Researcher: The target is a bacterial purine-nucleoside phosphorylase.

Target sequence: MKVISACLIGCECRYDQKSCLDQELEQLLREGKAIPVCPEQLGGLPTPRPPAEIIGGTGEDVLDGKARIIDDTGRDVTEEFLMGANQALKLAKTVGATSAILKENSPSCGSSFVYDGSFSGKKVPGVGLTAALFRRNGIEVTSEAKTSNE

Starting minibinder: GKEPYERMLEAMEELLREGDYFLLDYYVRQFYDLVKEDKELYKEMLDKTDEELELIISKMEMFLNNGDLDAFKEFIKLVRN

The predicted pose of the binder on its target:
């Protein structure tokens, strides 16, 4: 059983109410091998919503209390993101998931890259908040760009 | 081993036993949205007739719209049958 970012299988749950449909990942759902989650919706954030980026670090720094997540209107949404990450982890554990395929570049789901907090489209190496939390709890995290069944 | 949908149903029942209605509602809504998007796939996956699938959908709607826990329990039974 895998957890998959909901937008990767056609759910319109992104901050801009769009999806990033991936037909190979959708096939995992069709085979009953995955569940979709959107950590930002689980954190109580609306769809659509202002885009957010991590300020002062990456997802691990947010977990350590060293960084924040700020939307483009200047509002601090760190607590909503933390709640959503923890709820996503609880659901992953409840379904017995040992791996997740999360949306790259997302402040919650990025597994290799996140936006740098400048709201300019600039990416840096790092992990999103949910991806970091999953890895700390022994859940393997990959992205839609590099899917493996081994 | 268990069927993939049986793991889903067991997880939903565990969330109910824990009183985690927020996650239960979220999980049922995710499954409901998937079924509504592709009824033919889930009819085949769950081995149901059109009428049986519509009843399953109706019970999910009663739970999601009204908090009807008896409808939720009927949904579980219908999927398992």
């Amino acid at each position: 059983m895998k957890v998959i970012s909901a937008c990767l299988i056609g759910c319109e749950c992104r901050y801009d109410q769009k999806s990033c449909l991936d037909q190979e990942l959708e096939q995992l759902l069709r085979e009953g091998k995955a569940i979709p989650v959107c950590p930002e919706q689980l954190g109580g954030l609306p769809t659509p919503r202002p885009p957010a980026e991590i300020i002062g670090g990456t997802g691990e720094d947010v977990l350590d209390g060293k960084a924040r997540i700020i939307d483009d209107t200047g509002r601090d949404v760190t607590e909503e993101f933390l709640m959503g990450a923890n709820q996503a982890l609880k659901l992953a554990k409840t379904v017995g998931a040992t791996s997740a395929i999360l949306k790259e570049n997302s402040p919650s789901c990025g597994s290799s890259f996140v936006y740098d907090g400048s709201f300019s489209g600039k990416k840096v190496p790092g992990v999103g908040l949910t991806a970091a939390l999953f890895r700390r709890n022994g859940i393997e995290v990959t992205s839609e760009a590099k899917t493996s069944n081994e | 081993g268990k069927e993939p949908y049986e793991r889903m149903l067991e997880a939903m029942e565990e969330l109910l036993r824990e009183g985690d209605y927020f996650l239960l509602d979220y999980y049922v809504r995710q499954f409901y949205d998937l079924v509504k998007e592709d009824k033919e796939l889930y009819k085949e996956m769950l081995d149901k007739t059109d009428e049986e699938l519509e009843l399953i959908i109706s019970k999910m709607e009663m739970f999601l719209n009204n908090g009807d826990l008896d409808a939720f329990k009927e949904f579980i039974k219908l999927v398992r049958n």

Modeller: Every structure and change in binding described here is predicted, not measured.

Researcher: What does the binder edit M45->R do?

Modeller: It is predicted to bind worse. M45, in the binder's third helix, only grazes target R30, and with arginine there is no reliable bound pose. Repulsion between the two arginines is one possible cause.

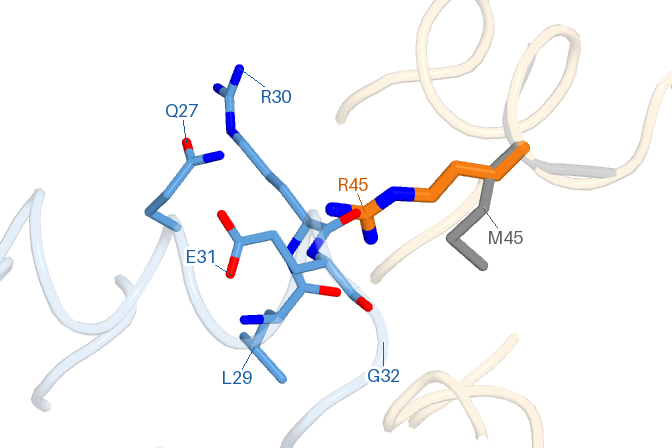
M45->R overlaid on the earlier pose, with the old side chain gray, the new one orange, and target residues including R30 and E31 blue. Each close-up shows one of several predicted models, with close polar atoms joined by dashes; some don't hold up in repeat predictions, and the text doesn't count them.

Researcher: And Y27->P, in the second helix?

Modeller: Predicted binding is worse. Y27 rests against target I35, L91 and V95, whereas the proline candidate cannot be placed with confidence. Proline offers little to that hydrophobic patch and lacks the backbone NH a helix uses, so both packing and shape may suffer.

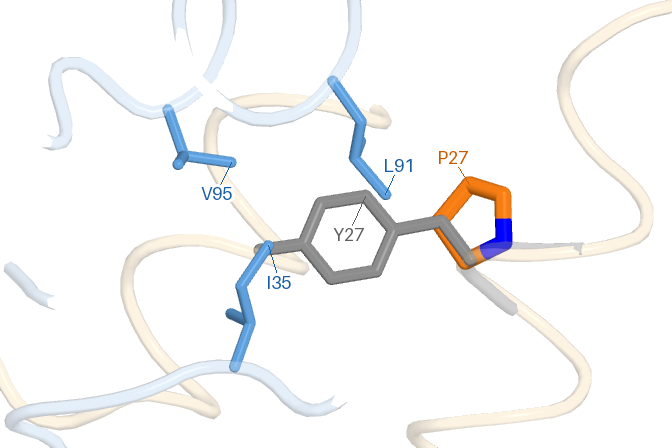
Y27->P superimposed on the earlier pose, beside target I35, L91 and V95.

Researcher: What about E18->Y, in the first helix?

Modeller: This candidate is predicted to bind worse. E18 forms a salt bridge with target K90, which neutral tyrosine cannot do. That loss may be why the binder's position becomes uncertain.

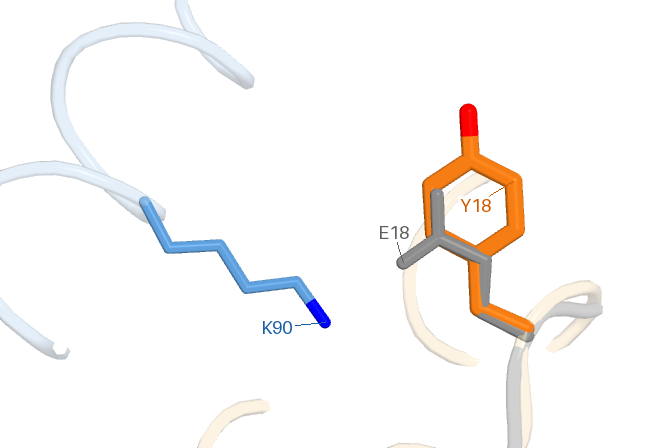
E18->Y laid over the earlier pose, with target K90.

Researcher: How does L34->N fare in the second helix?

Modeller: It is predicted to bind worse. L34 lies against target L29, while asparagine yields no trustworthy complex. A polar amide is probably a poor partner for that leucine.

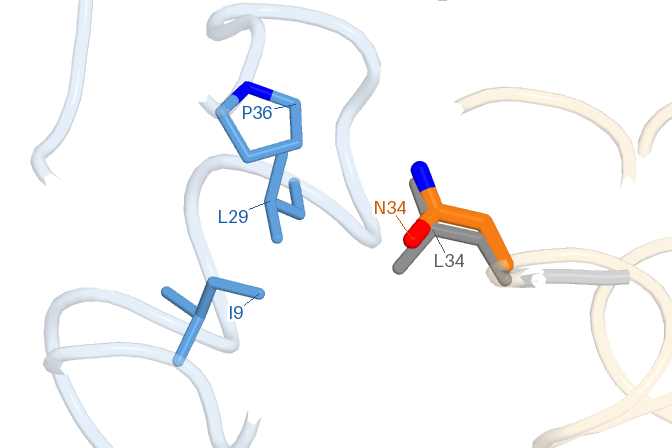
L34->N placed on the earlier pose, near target I9, L29 and P36.

Researcher: What happens with L15->P?

Modeller: The prediction is worse binding, so the start remains the running best. L15 contacts target T94 from the first helix. The proline version has no dependable pose, plausibly because it distorts that helix.

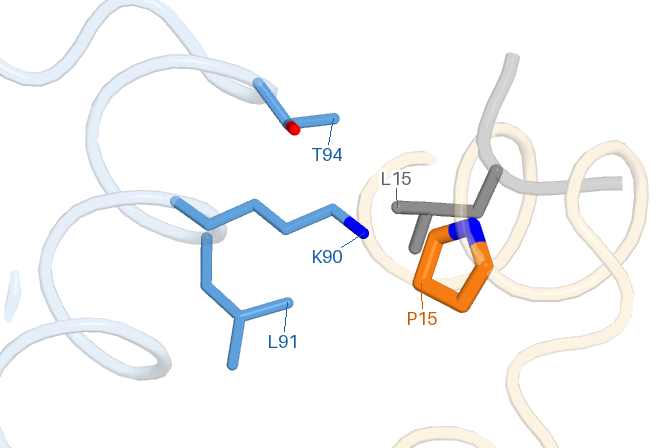
L15->P with target K90, L91 and T94.

Researcher: And L41->F, in the third helix?

Modeller: It is predicted to bind far better and becomes the running best. Both side chains lean on target R30, so the partner is unchanged. A flat aromatic ring can cover more of an arginine and attract its positive charge, which may account for the gain.

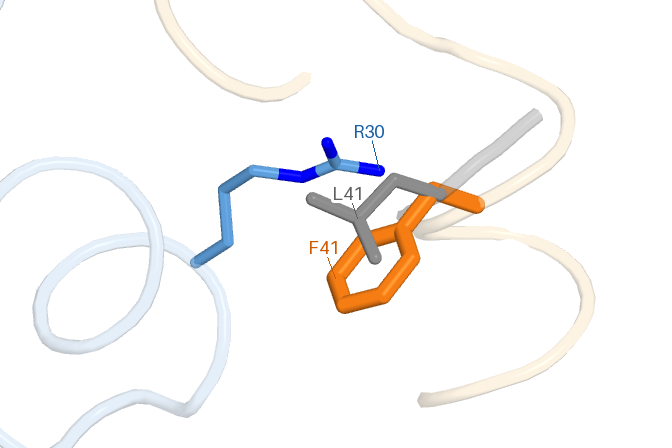
L41->F beside target R30.

Researcher: With F41 in place, what does M45->R do?

Modeller: That candidate is predicted to bind far worse. M45 has no lasting target contact here, yet arginine leaves the complex poorly defined. No lost contact explains this; the charge may be unwelcome near target R30 or may disturb the binder's own packing.

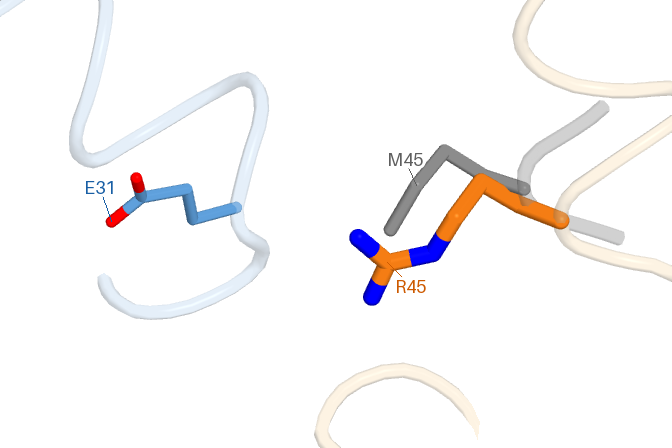
M45->R with target E31.

Researcher: What about M8->I, in the first helix?

Modeller: Predicted binding is about the same. M8 has no regular partner on the target, while isoleucine reaches target G32. The added contact brings no clear benefit, and the running best keeps M8.

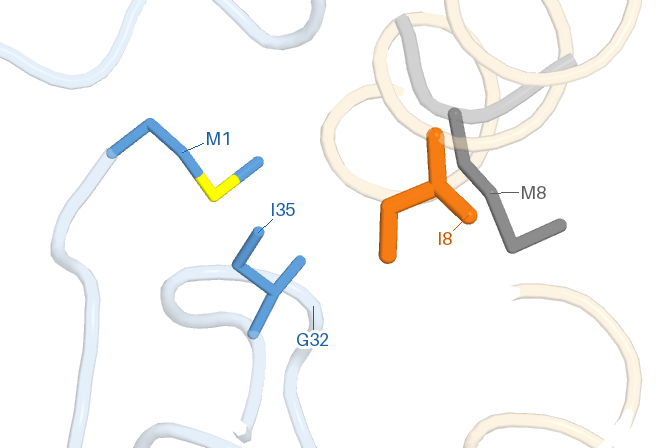
M8->I near target M1, G32 and I35.

Researcher: How about F22->S, in the second helix?

Modeller: It is predicted to bind about as well. F22 touches target L42 and Q87, and the small serine holds on to neither, suggesting that those contacts contribute little. The edit is not carried forward.

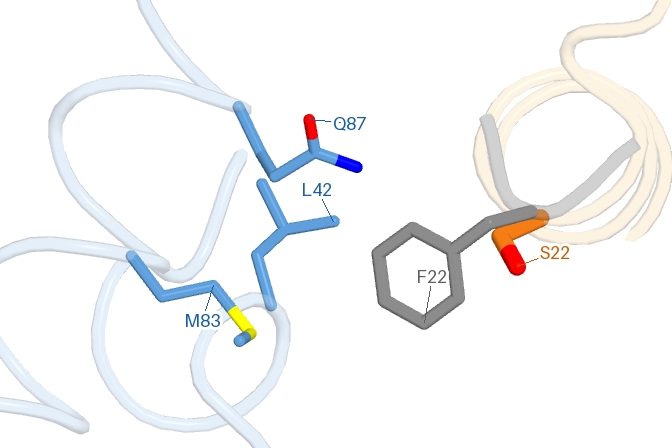
F22->S with target L42, M83 and Q87.

Researcher: What does Y27->M give?

Modeller: A candidate predicted to bind better, so the running best now carries Y27->M/L41->F. Tyrosine meets target I35, L91 and V95; methionine keeps L91 and V95. Its flexible, nonpolar chain may fit the patch more comfortably than a rigid ring bearing a hydroxyl, though the contacts alone do not show why.

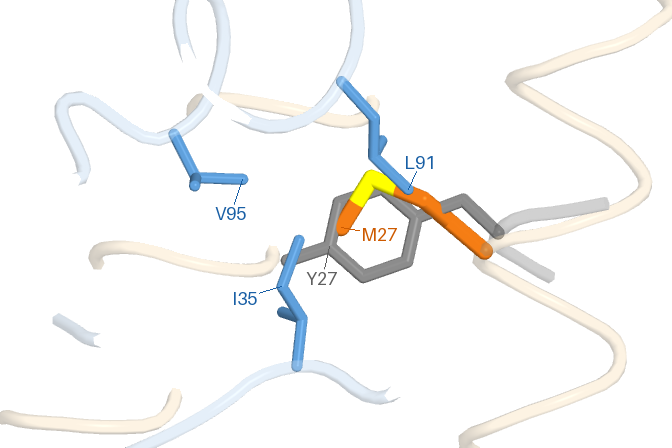
Y27->M against target I35, L91 and V95.

Researcher: And M45->R on this background?

Modeller: It is predicted to bind worse. Methionine makes no persistent target contact, and arginine merely brushes target E31. Binder P4 and L23 gain contacts with target K33 and Q87, respectively, but binder Y5 loses its hydrogen bond to the target R30 backbone and its packing against E31 and G32. The arginine seems to unsettle how the binder sits on this stretch.

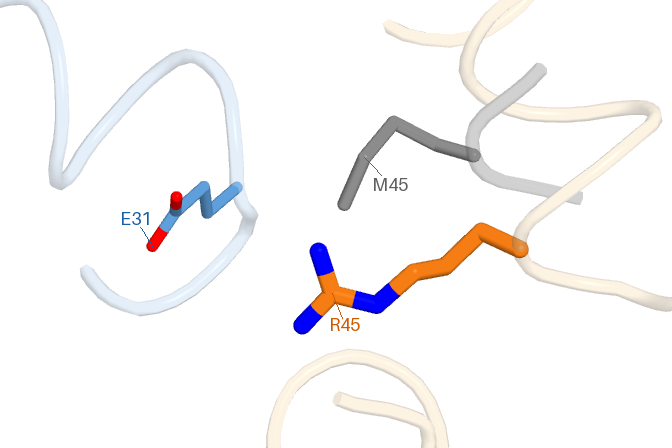
M45->R next to target E31.

Researcher: How does F22->W compare with the running best?

Modeller: Its predicted binding is worse. Tryptophan keeps the contact with target L42 but gives up Q87, which binder L23 picks up. Since serine is tolerated here on an earlier background, excess bulk is a likelier cause than the lost contact.

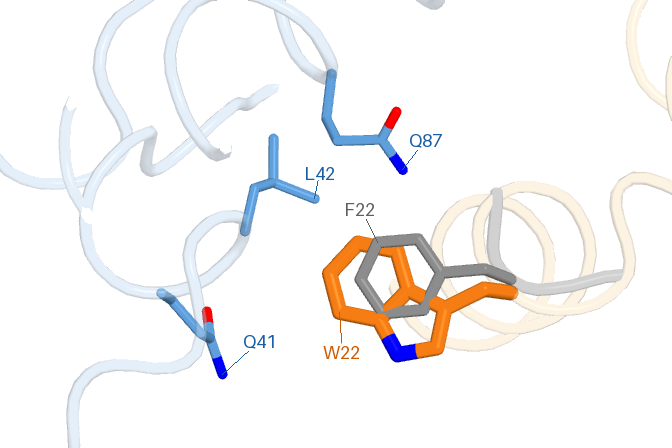
F22->W with target Q41, L42 and Q87.

Researcher: What about E10->D, in the first helix?

Modeller: Predicted binding is essentially unchanged, and E10 stays. Neither residue steadily engages the target, so shortening the side chain while keeping its charge probably matters little.

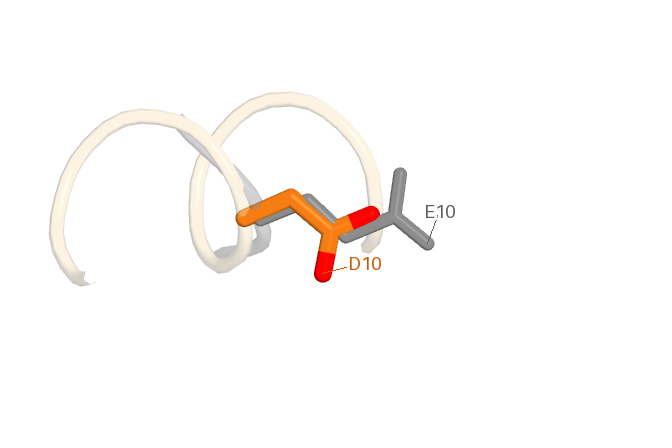
E10->D, with no target residue near enough to draw.

Researcher: And L15->I?

Modeller: It is predicted to bind far worse. Either residue touches target T94, but with isoleucine, binder F22 loses target Q87 and binder M27 loses target V95. Isoleucine branches closer to the backbone than leucine, which may shift how the first two helices fit together. Even a swap between isomers can have effects beyond its own site.

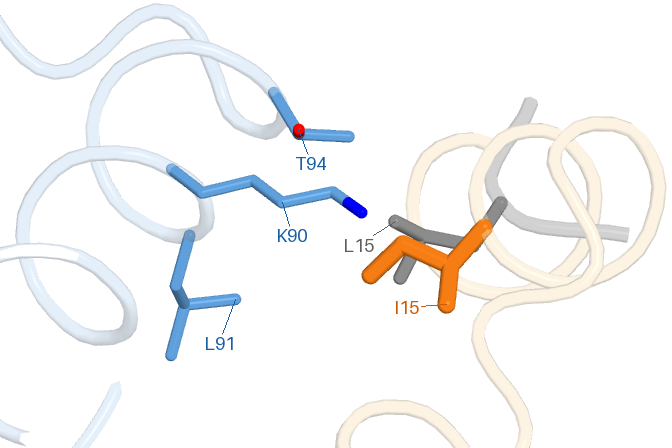
L15->I beside target K90, L91 and T94.

Researcher: What comes of A11->V, one turn along that helix?

Modeller: Worse binding is predicted. Alanine nestles against target T94 and V95, and valine retains only V95. Binder M27 moves from target V95 to I35, while binder R7 gains a hydrogen bond to the target T94 backbone. The larger, branched side chain probably crowds a close fit, and the new bond does not appear to compensate.

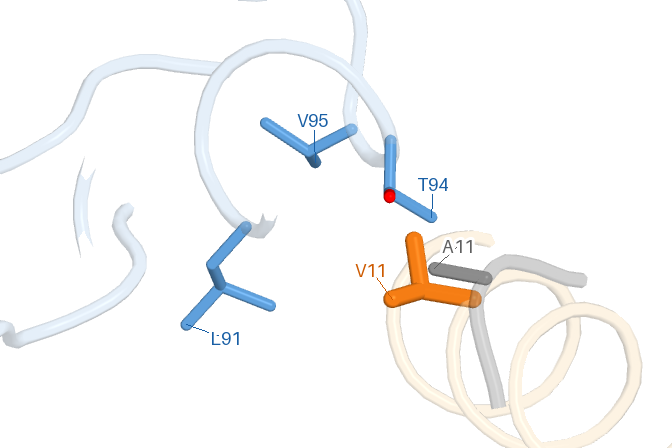
A11->V with target L91, T94 and V95.

Researcher: What does M8->I do with M27 and F41 both present?

Modeller: It is predicted to bind better and becomes the running best. M8 only skims target M1, whereas isoleucine settles against target G32 and I35; binder L23 also gains target Q87. With Y27 present, the same edit reaches only G32 and makes no clear difference. Replacing that tyrosine may leave room for I8 to reach I35.

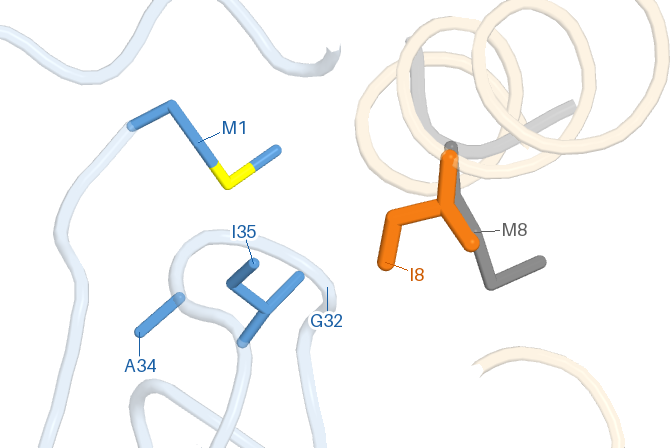
M8->I among target M1, G32, A34 and I35.

Researcher: Which candidate is best overall?

Modeller: The one carrying M8->I/Y27->M/L41->F. It is predicted to bind far better than the start, with a confidently modelled interface.

Its sequence: GKEPYERILEAMEELLREGDYFLLDYMVRQFYDLVKEDKEFYKEMLDKTDEELELIISKMEMFLNNGDLDAFKEFIKLVRN

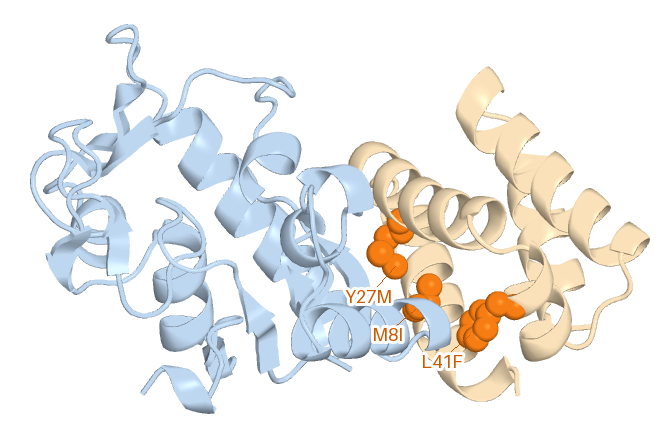
The whole final complex, with the target pale blue, the binder pale orange, and the side chains changed by M8->I/Y27->M/L41->F as orange spheres.

Researcher: What does this target want from a binder?

Modeller: The predictions favor closely fitted nonpolar side chains over target I35, L91, T94 and V95: on the binder, a small alanine at 11, leucine at 15, and methionine at 27 together with isoleucine at 8. At target L29 and R30, they favor leucine at binder position 34 and phenylalanine at 41. Target K90 pairs with the acidic binder residues E18 and D20.

The modelled interface also has binder Y5 and Y42 hydrogen bonding to the target backbone at R30, binder Y26 doing so at P36 and C38, and binder D38 forming a salt bridge with R30, although no edit tests these.

The predictions argue against proline at binder positions 15 and 27, branching next to the backbone at 11 and 15, tyrosine in place of the acid at 18, asparagine at 34, and arginine at 45. Position 10 tolerates a shorter acid, and position 22 accepts a small serine but fares worse with a bulky tryptophan.